Side-chain replacements in a minibinder against a bacterial Dps protein

The starting design was a helical minibinder of 92 residues, modelled against a helical face of the bacterial DNA protection during starvation protein (Dps). All structures and binding outcomes described here were computed, and none was measured.

Target sequence: MIAKSGMRATKNHVAAESREKLVAMQNGLLAALTDLHSQLKQAHWNLRGPGFIALHEMFDEAAGEVTGYIDDVAERIGQLGGLASGTVRDAAAATPLAAYPEGLTEQAMTIEVVSTALAETAKRTRQAIDDADNLGDQVTADLYTEITAGLDKTLWFVESHVG

Starting design: GEEREYEREFREFLDLLEERGELGRKERAQELYDRIAEDDSEEAYVEYRRLMRALAAENPDDPELRAYVRDGLIAAASARREARARRARAAR

Here is the predicted structure of the unmutated complex.
Amino acid sequence: MIAKSGMRATKNHVAAESREKLVAMQNGLLAALTDLHSQLKQAHWNLRGPGFIALHEMFDEAAGEVTGYIDDVAERIGQLGGLASGTVRDAAAATPLAAYPEGLTEQAMTIEVVSTALAETAKRTRQAIDDADNLGDQVTADLYTEITAGLDKTLWFVESHVG
Amino acid sequence: GEEREYEREFREFLDLLEERGELGRKERAQELYDRIAEDDSEEAYVEYRRLMRALAAENPDDPELRAYVRDGLIAAASARREARARRARAAR
């Protein structure tokens, strides 16, 4: 039986009230990352243009990195005693990202859409560093520091195709 | 060459430390950052994070400083990522 809050008992040293807030915050990020992964794969599959091979491969590699971030976030939720909300339907209900445009194949717009999704996600993982630190969980703050650095690099790679 | 955004953010963080009279920490942060960026020094990375967190902990009611500390942590993580990528390319 899951407790009233949906939290399980744990010997983890983070205070119980903080763990509850951290789990809620991270489930929001899990939705964003899940949606981001799907948009990267959509771009990978449907992009057309003179930069096709480089972008095709780069988006797939980025999606692979985001898969790792999703797993790390979901497992941190579990370590804090929470339940990860990791299904496609959970993400669809909660994602803060704009919808991926129907029928998009054109390279310049694909770069614009993907870079926007990356930036919005990175903005939120950046805020999560502060939120975790303020809640007394530096391990969670370190996780989002690493994720933010990775997303920032991917954004730089994507944006460099415009210049 | 061309400066990356995280590099500019790190320099702005150092400028804030100077502005706040934290010259010793500015110098130490620069030394540690350089070892991270050039050598992927794990020791420097651990010490850099410890320095940043100490600075934030000493200033709980200073949101500007705390934002720059966060940016400095991201900058070091980014620099470390780049150093590792360079080493991986060189090993091929």

The binder laid its fourth helix along the target. Its R70 and I74 rested against the target's R126 and I129, with I74 also reaching T148 and A149. Around them, the binder's R66, R70 and R80 paired with the target's D133, D130 and E146, while the binder's D71 and E82 paired with the target's R126 and K153. Helix 3 contributed Y45 and R53, the latter meeting the target's Q138 and D142. Near the binder's N-terminus, R4 lay against the target's W156 and E9 formed a salt bridge with the target's R126.

Each design below was made from, and compared with, the best one so far, called the working design. Replacements always refer to the binder.

1. R81Q replaced a helix 4 arginine that hydrogen-bonded to the target's Y69 and lay over A149 and G150. The design came out level with the start in the prediction and was not kept. Glutamine stayed against A149 and made hydrogen bonds to the target's E146 and to the backbone of E146 and G150. These may have offset the lost bond to Y69, suggesting that a positive charge was dispensable here.

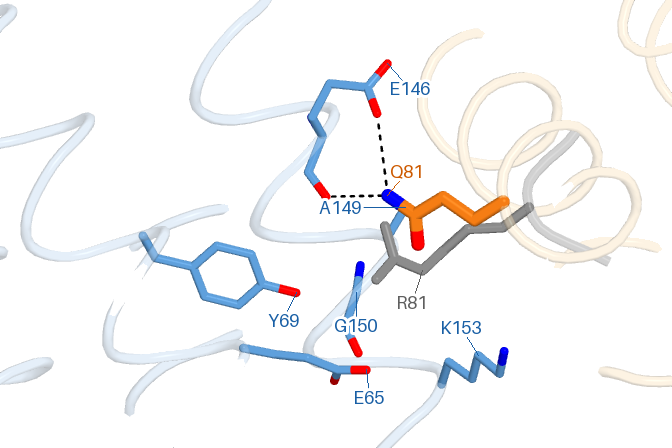
R81Q, with the old side chain in gray, the new one in orange and the target's E65, Y69, E146, A149, G150 and K153 in blue. Only one of the repeated predictions is pictured each time, with dashes for its possible hydrogen bonds; a bond that most other predictions lack is treated as absent in the text.

2. A77S+R81V changed the same arginine together with an alanine that grazed the target's T145, E146 and A149. This design was expected to be a much weaker binder, and it could not be placed reliably on the target. Valine lacks the reach and hydrogen bonding of arginine or glutamine, and both new residues favor a helix less than the old ones. Either replacement could have been responsible.

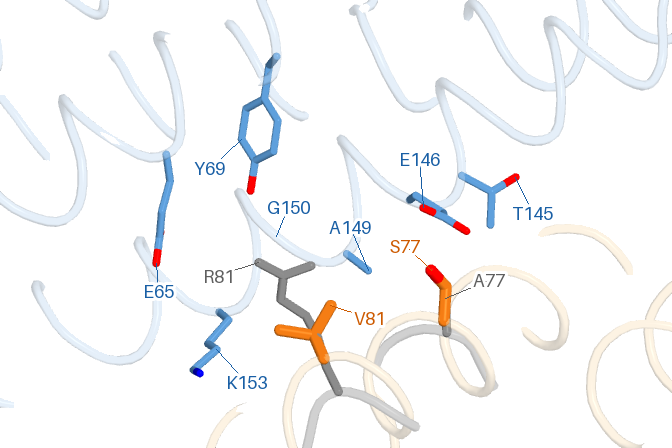
A77S+R81V near the target's T145, E146, A149, G150 and Y69.

3. D71W put tryptophan in place of the aspartate that formed a salt bridge with the target's R126. It came out far behind in the prediction, with no dependable binding mode. Removing the counter-charge to R126 and introducing a bulky ring may both have hurt.

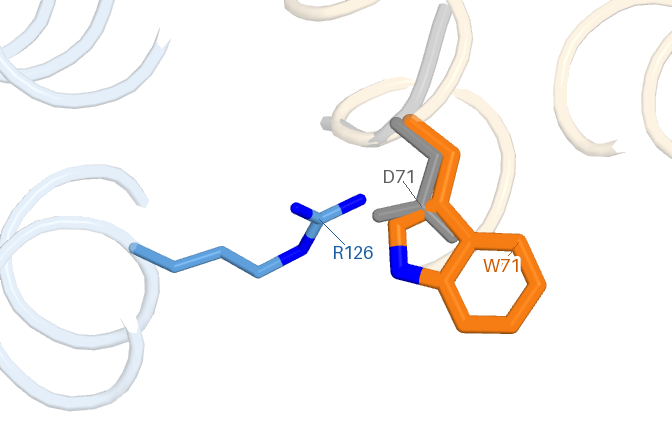
D71W laid onto the earlier design's pose, beside the target's R126.

4. D71E lengthened that same partner of the target's R126 by one methylene group. Predicted binding was essentially unchanged, so aspartate stayed. Glutamate preserved the salt bridge. Taken with the tryptophan result, this suggested that an acidic group mattered more here than its exact reach.

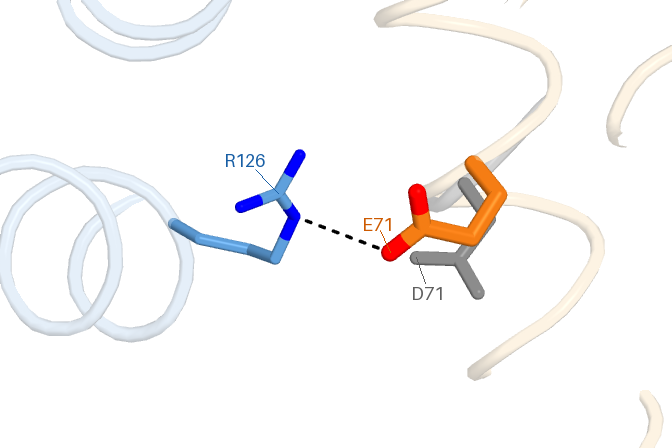
D71E and the target's R126.

5. E82A cut back a glutamate that lay along the target's K153 and paired with its charge. The design was expected to be a weaker binder, and its position on the target became uncertain. Alanine offers no charge and little surface, so the loss of both interactions with the lysine was the likely cause.

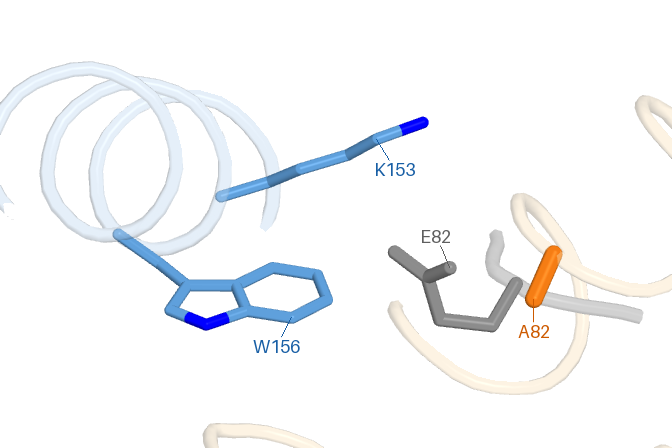
E82A with the target's K153 and W156.

6. A85E, one turn further along helix 4, replaced an alanine that only brushed the target's K153. It came out ahead in the prediction and became the working design. The new glutamate formed a salt bridge with K153. A long, flexible lysine can interact with acids on successive helical turns, which probably helped secure this end of the helix.

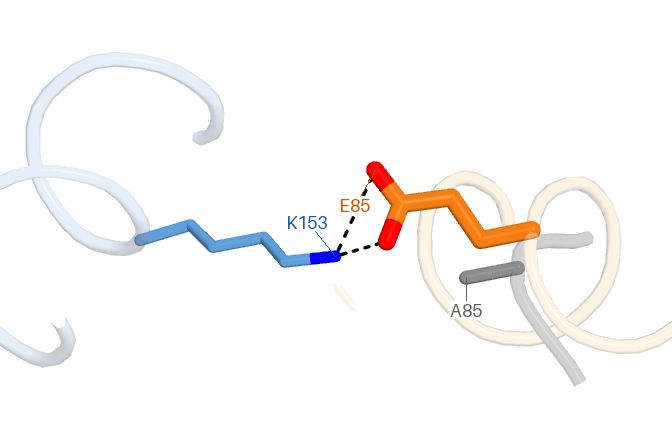
A85E and the target's K153.

7. R4Q+A77F altered the loop arginine resting on the target's W156 and the alanine facing T145, E146 and A149. The pair fell far behind the working design in the prediction, and no trustworthy complex emerged. Phenylalanine may have been too large for the gap between the helices, and glutamine cannot offer tryptophan a cation–π interaction. The two effects could not be separated.

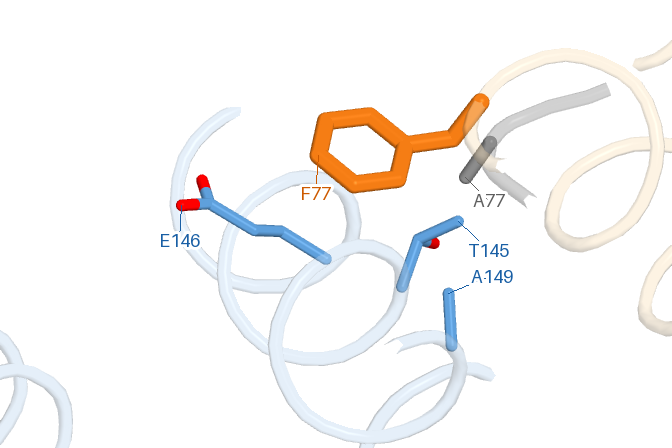
A77F, from the R4Q+A77F design, with the target's T145, E146 and A149.

8. A77Y changed only the alanine, with its light contacts to the target's T145, E146 and A149. A much weaker binder was expected, again without a well-defined placement. An aromatic ring here was therefore enough to cause a large predicted loss, probably by holding the helices apart. The alanine's sparse contacts evidently did not mean there was room for a ring.

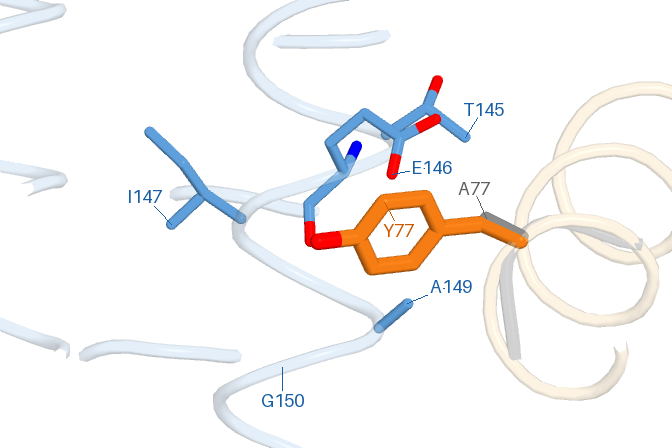
A77Y laid onto the earlier design's pose, among the target's T145, E146, I147, A149 and G150.

9. R81H returned to the arginine that, in the working design, lay against the target's G150 and K153. The prediction put it far behind and left its docking unresolved. Histidine is polar, like the tolerated glutamine, but its rigid ring may have been unable to follow the surface as the flexible chains of arginine and glutamine did.

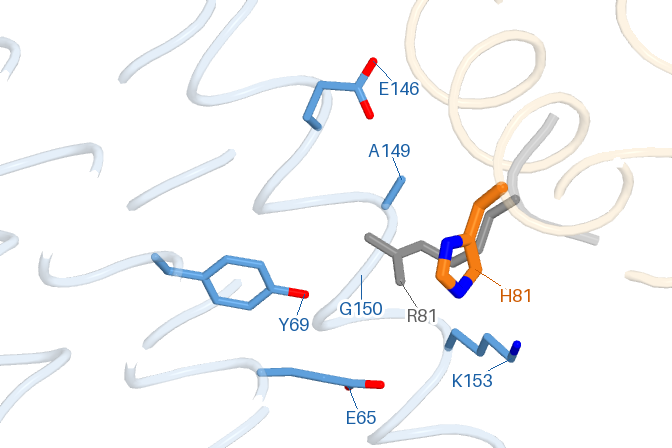
R81H near the target's Y69, E146, A149, G150 and K153.

10. R70I replaced an arginine that formed a salt bridge with the target's D130 and leaned on I129 and R126, bringing two positive charges close together. The design was expected to be a much stronger binder and became the working design. Isoleucine nestled against all three target residues. The binder's R66 gained a salt bridge to D130, and the backbone of its A67 accepted a hydrogen bond from R126. The gain probably came from relieving the repulsion while keeping nonpolar contact, with a neighbor taking over the lost charge pair.

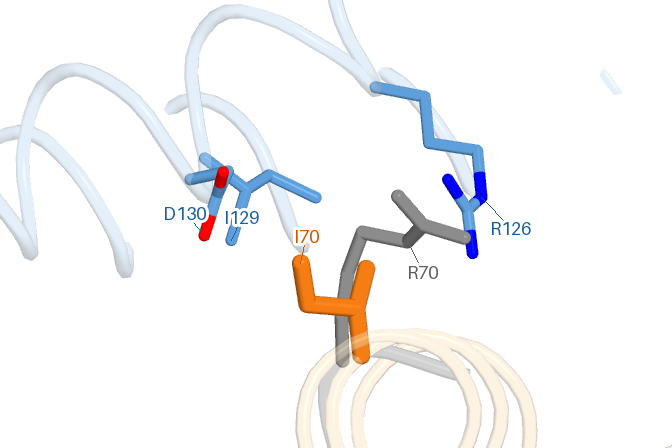
R70I against the target's R126, I129 and D130.

11. L16F+A56L enlarged two residues, in helices 1 and 3, neither of which had a persistent contact with the target. The pair came out ahead in the prediction, and both replacements were carried forward. L56 now reached the target's D133, whereas F16 still made no lasting contact. The added surface may have helped, as may a change in the binder's own packing, but neither replacement was tried alone.

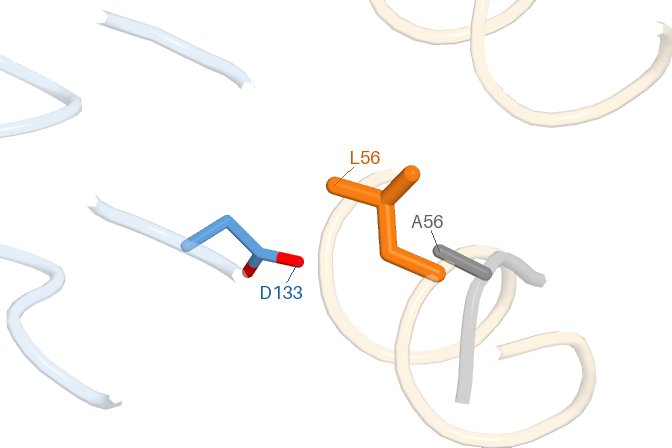
A56L, from the L16F+A56L design, with the target's D133.

12. R66K swapped the arginine that paired with the target's D130 and D133 and hydrogen-bonded to N134. It was expected to be a weaker binder and was set aside. Lysine kept all three interactions and lay against both aspartates, but the binder's L56 lost touch with D133, and its R81 with the target's A149. Arginine's broader charged group may have spanned the two acids in a way that seated the binder better.

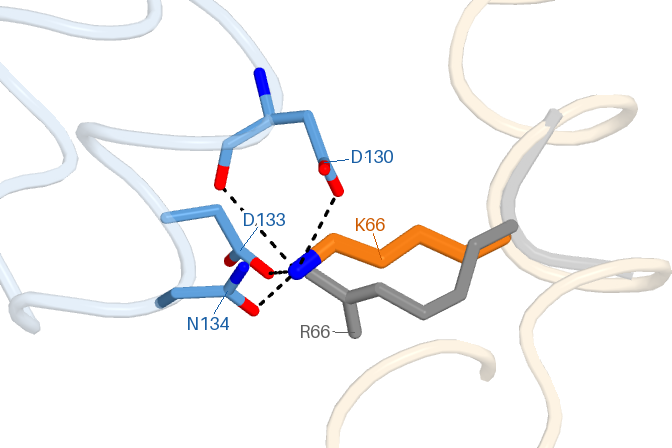
R66K with the target's D130, D133 and N134.

13. Y45H replaced the helix 3 tyrosine that hydrogen-bonded to the target's E146. The design came out neither ahead nor behind in the prediction, and tyrosine was retained. Histidine only skimmed E146. The binder's R49 gained contact with the target's D142 and a salt bridge to E146, while its R80 lost the bridge to E146. This exchange of partners may have absorbed the change.

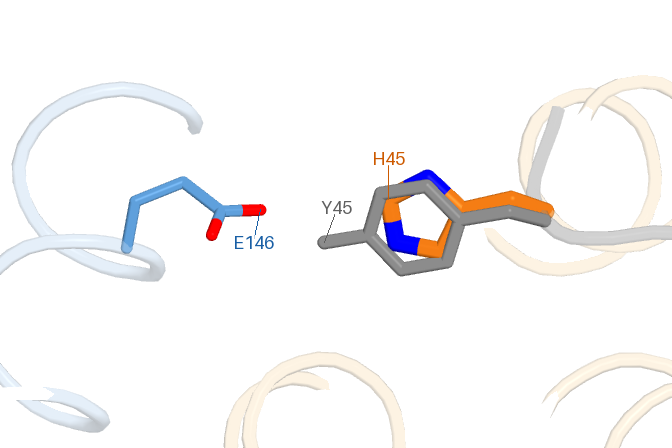
Y45H and the target's E146.

14. R4F+R66Y put aromatic rings in place of two arginines, one lying on the target's W156 and the other engaging D130, D133 and N134. The design came out far behind in the prediction, with no reliable arrangement of the two proteins. Tyrosine cannot form the salt bridges that both arginine and lysine made at position 66, which was a plausible cause, although R4F may also have contributed.

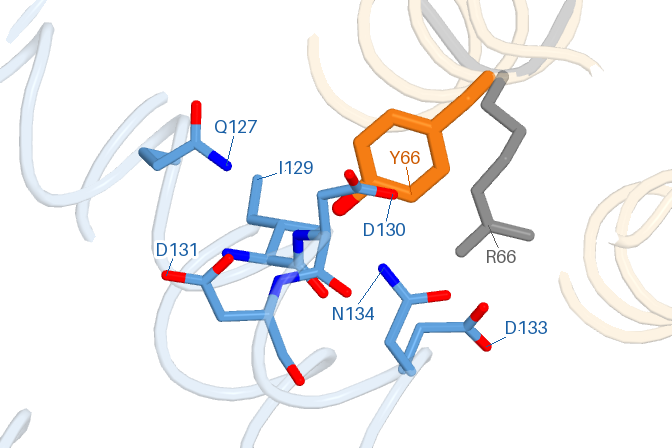
R66Y, from the R4F+R66Y design, laid onto the earlier design's pose near the target's D130, D133 and N134.

15. R80P introduced proline where arginine formed a salt bridge with the target's E146. A much weaker binder was expected. Proline made no lasting contact with the target, and the binder's R81 lost its contact with A149. Since the same bridge had disappeared in the Y45H design without a predicted penalty, distortion of helix 4 was the likelier explanation: proline lacks the backbone NH needed within a helix.

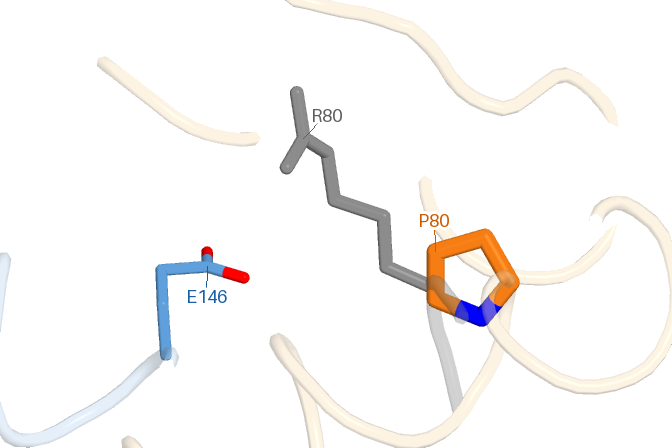
R80P and the target's E146.

16. I70K replaced the isoleucine seated against the target's R126, I129 and D130. It came out far behind in the prediction and was not kept. Lysine touched the same residues and added a salt bridge to D130, but the binder lost the R66 bridge to D130, the A67 backbone bond to R126 and the L56 contact with D133. As with the original arginine, a positive charge here probably competed with R66 and sat poorly beside the target's R126.

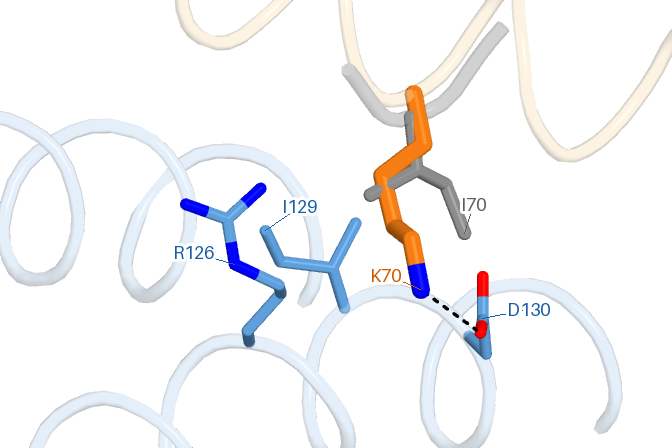
I70K against the target's R126, I129 and D130.

The best design overall was the one reached in design 11, carrying L16F+A56L+R70I+A85E. It was expected to be a much stronger binder than the start, and its interface was modelled with confidence.

Final design: GEEREYEREFREFLDFLEERGELGRKERAQELYDRIAEDDSEEAYVEYRRLMRALLAENPDDPELRAYVIDGLIAAASARREARERRARAAR

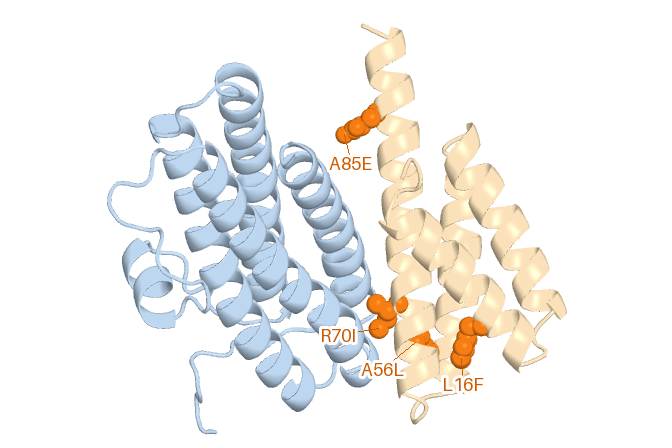
The final complex, with the target in pale blue, the binder in pale orange and the side chains that differ from the start as orange spheres.

Against this target, the predictions favored an unbroken helix 4 with a nonpolar center and complementary charges around it. The binder's I70 and I74 covered the surface around the target's I129, and isoleucine at 70 was strongly preferred to arginine or lysine. The target's basic residues were best met by acids: aspartate or glutamate at binder position 71 for R126, and glutamates at both 82 and 85 for K153. The target's D130 and D133 favored arginine over lysine at binder position 66.

Binder position 77 did best as the original small alanine, and position 81 accepted a flexible polar chain, either arginine or glutamine. The binder's F16 and L56 were favored as a pair, while position 45 tolerated tyrosine or histidine. Its R49 and R53 paired with the target's D142, R80 with E146, and R4 lay on W156, though their individual worth was not established. The predictions argued against a positive charge at binder position 70, rings at 71, 77 or 81, the loss of the acid at 82, and proline within the binding helix.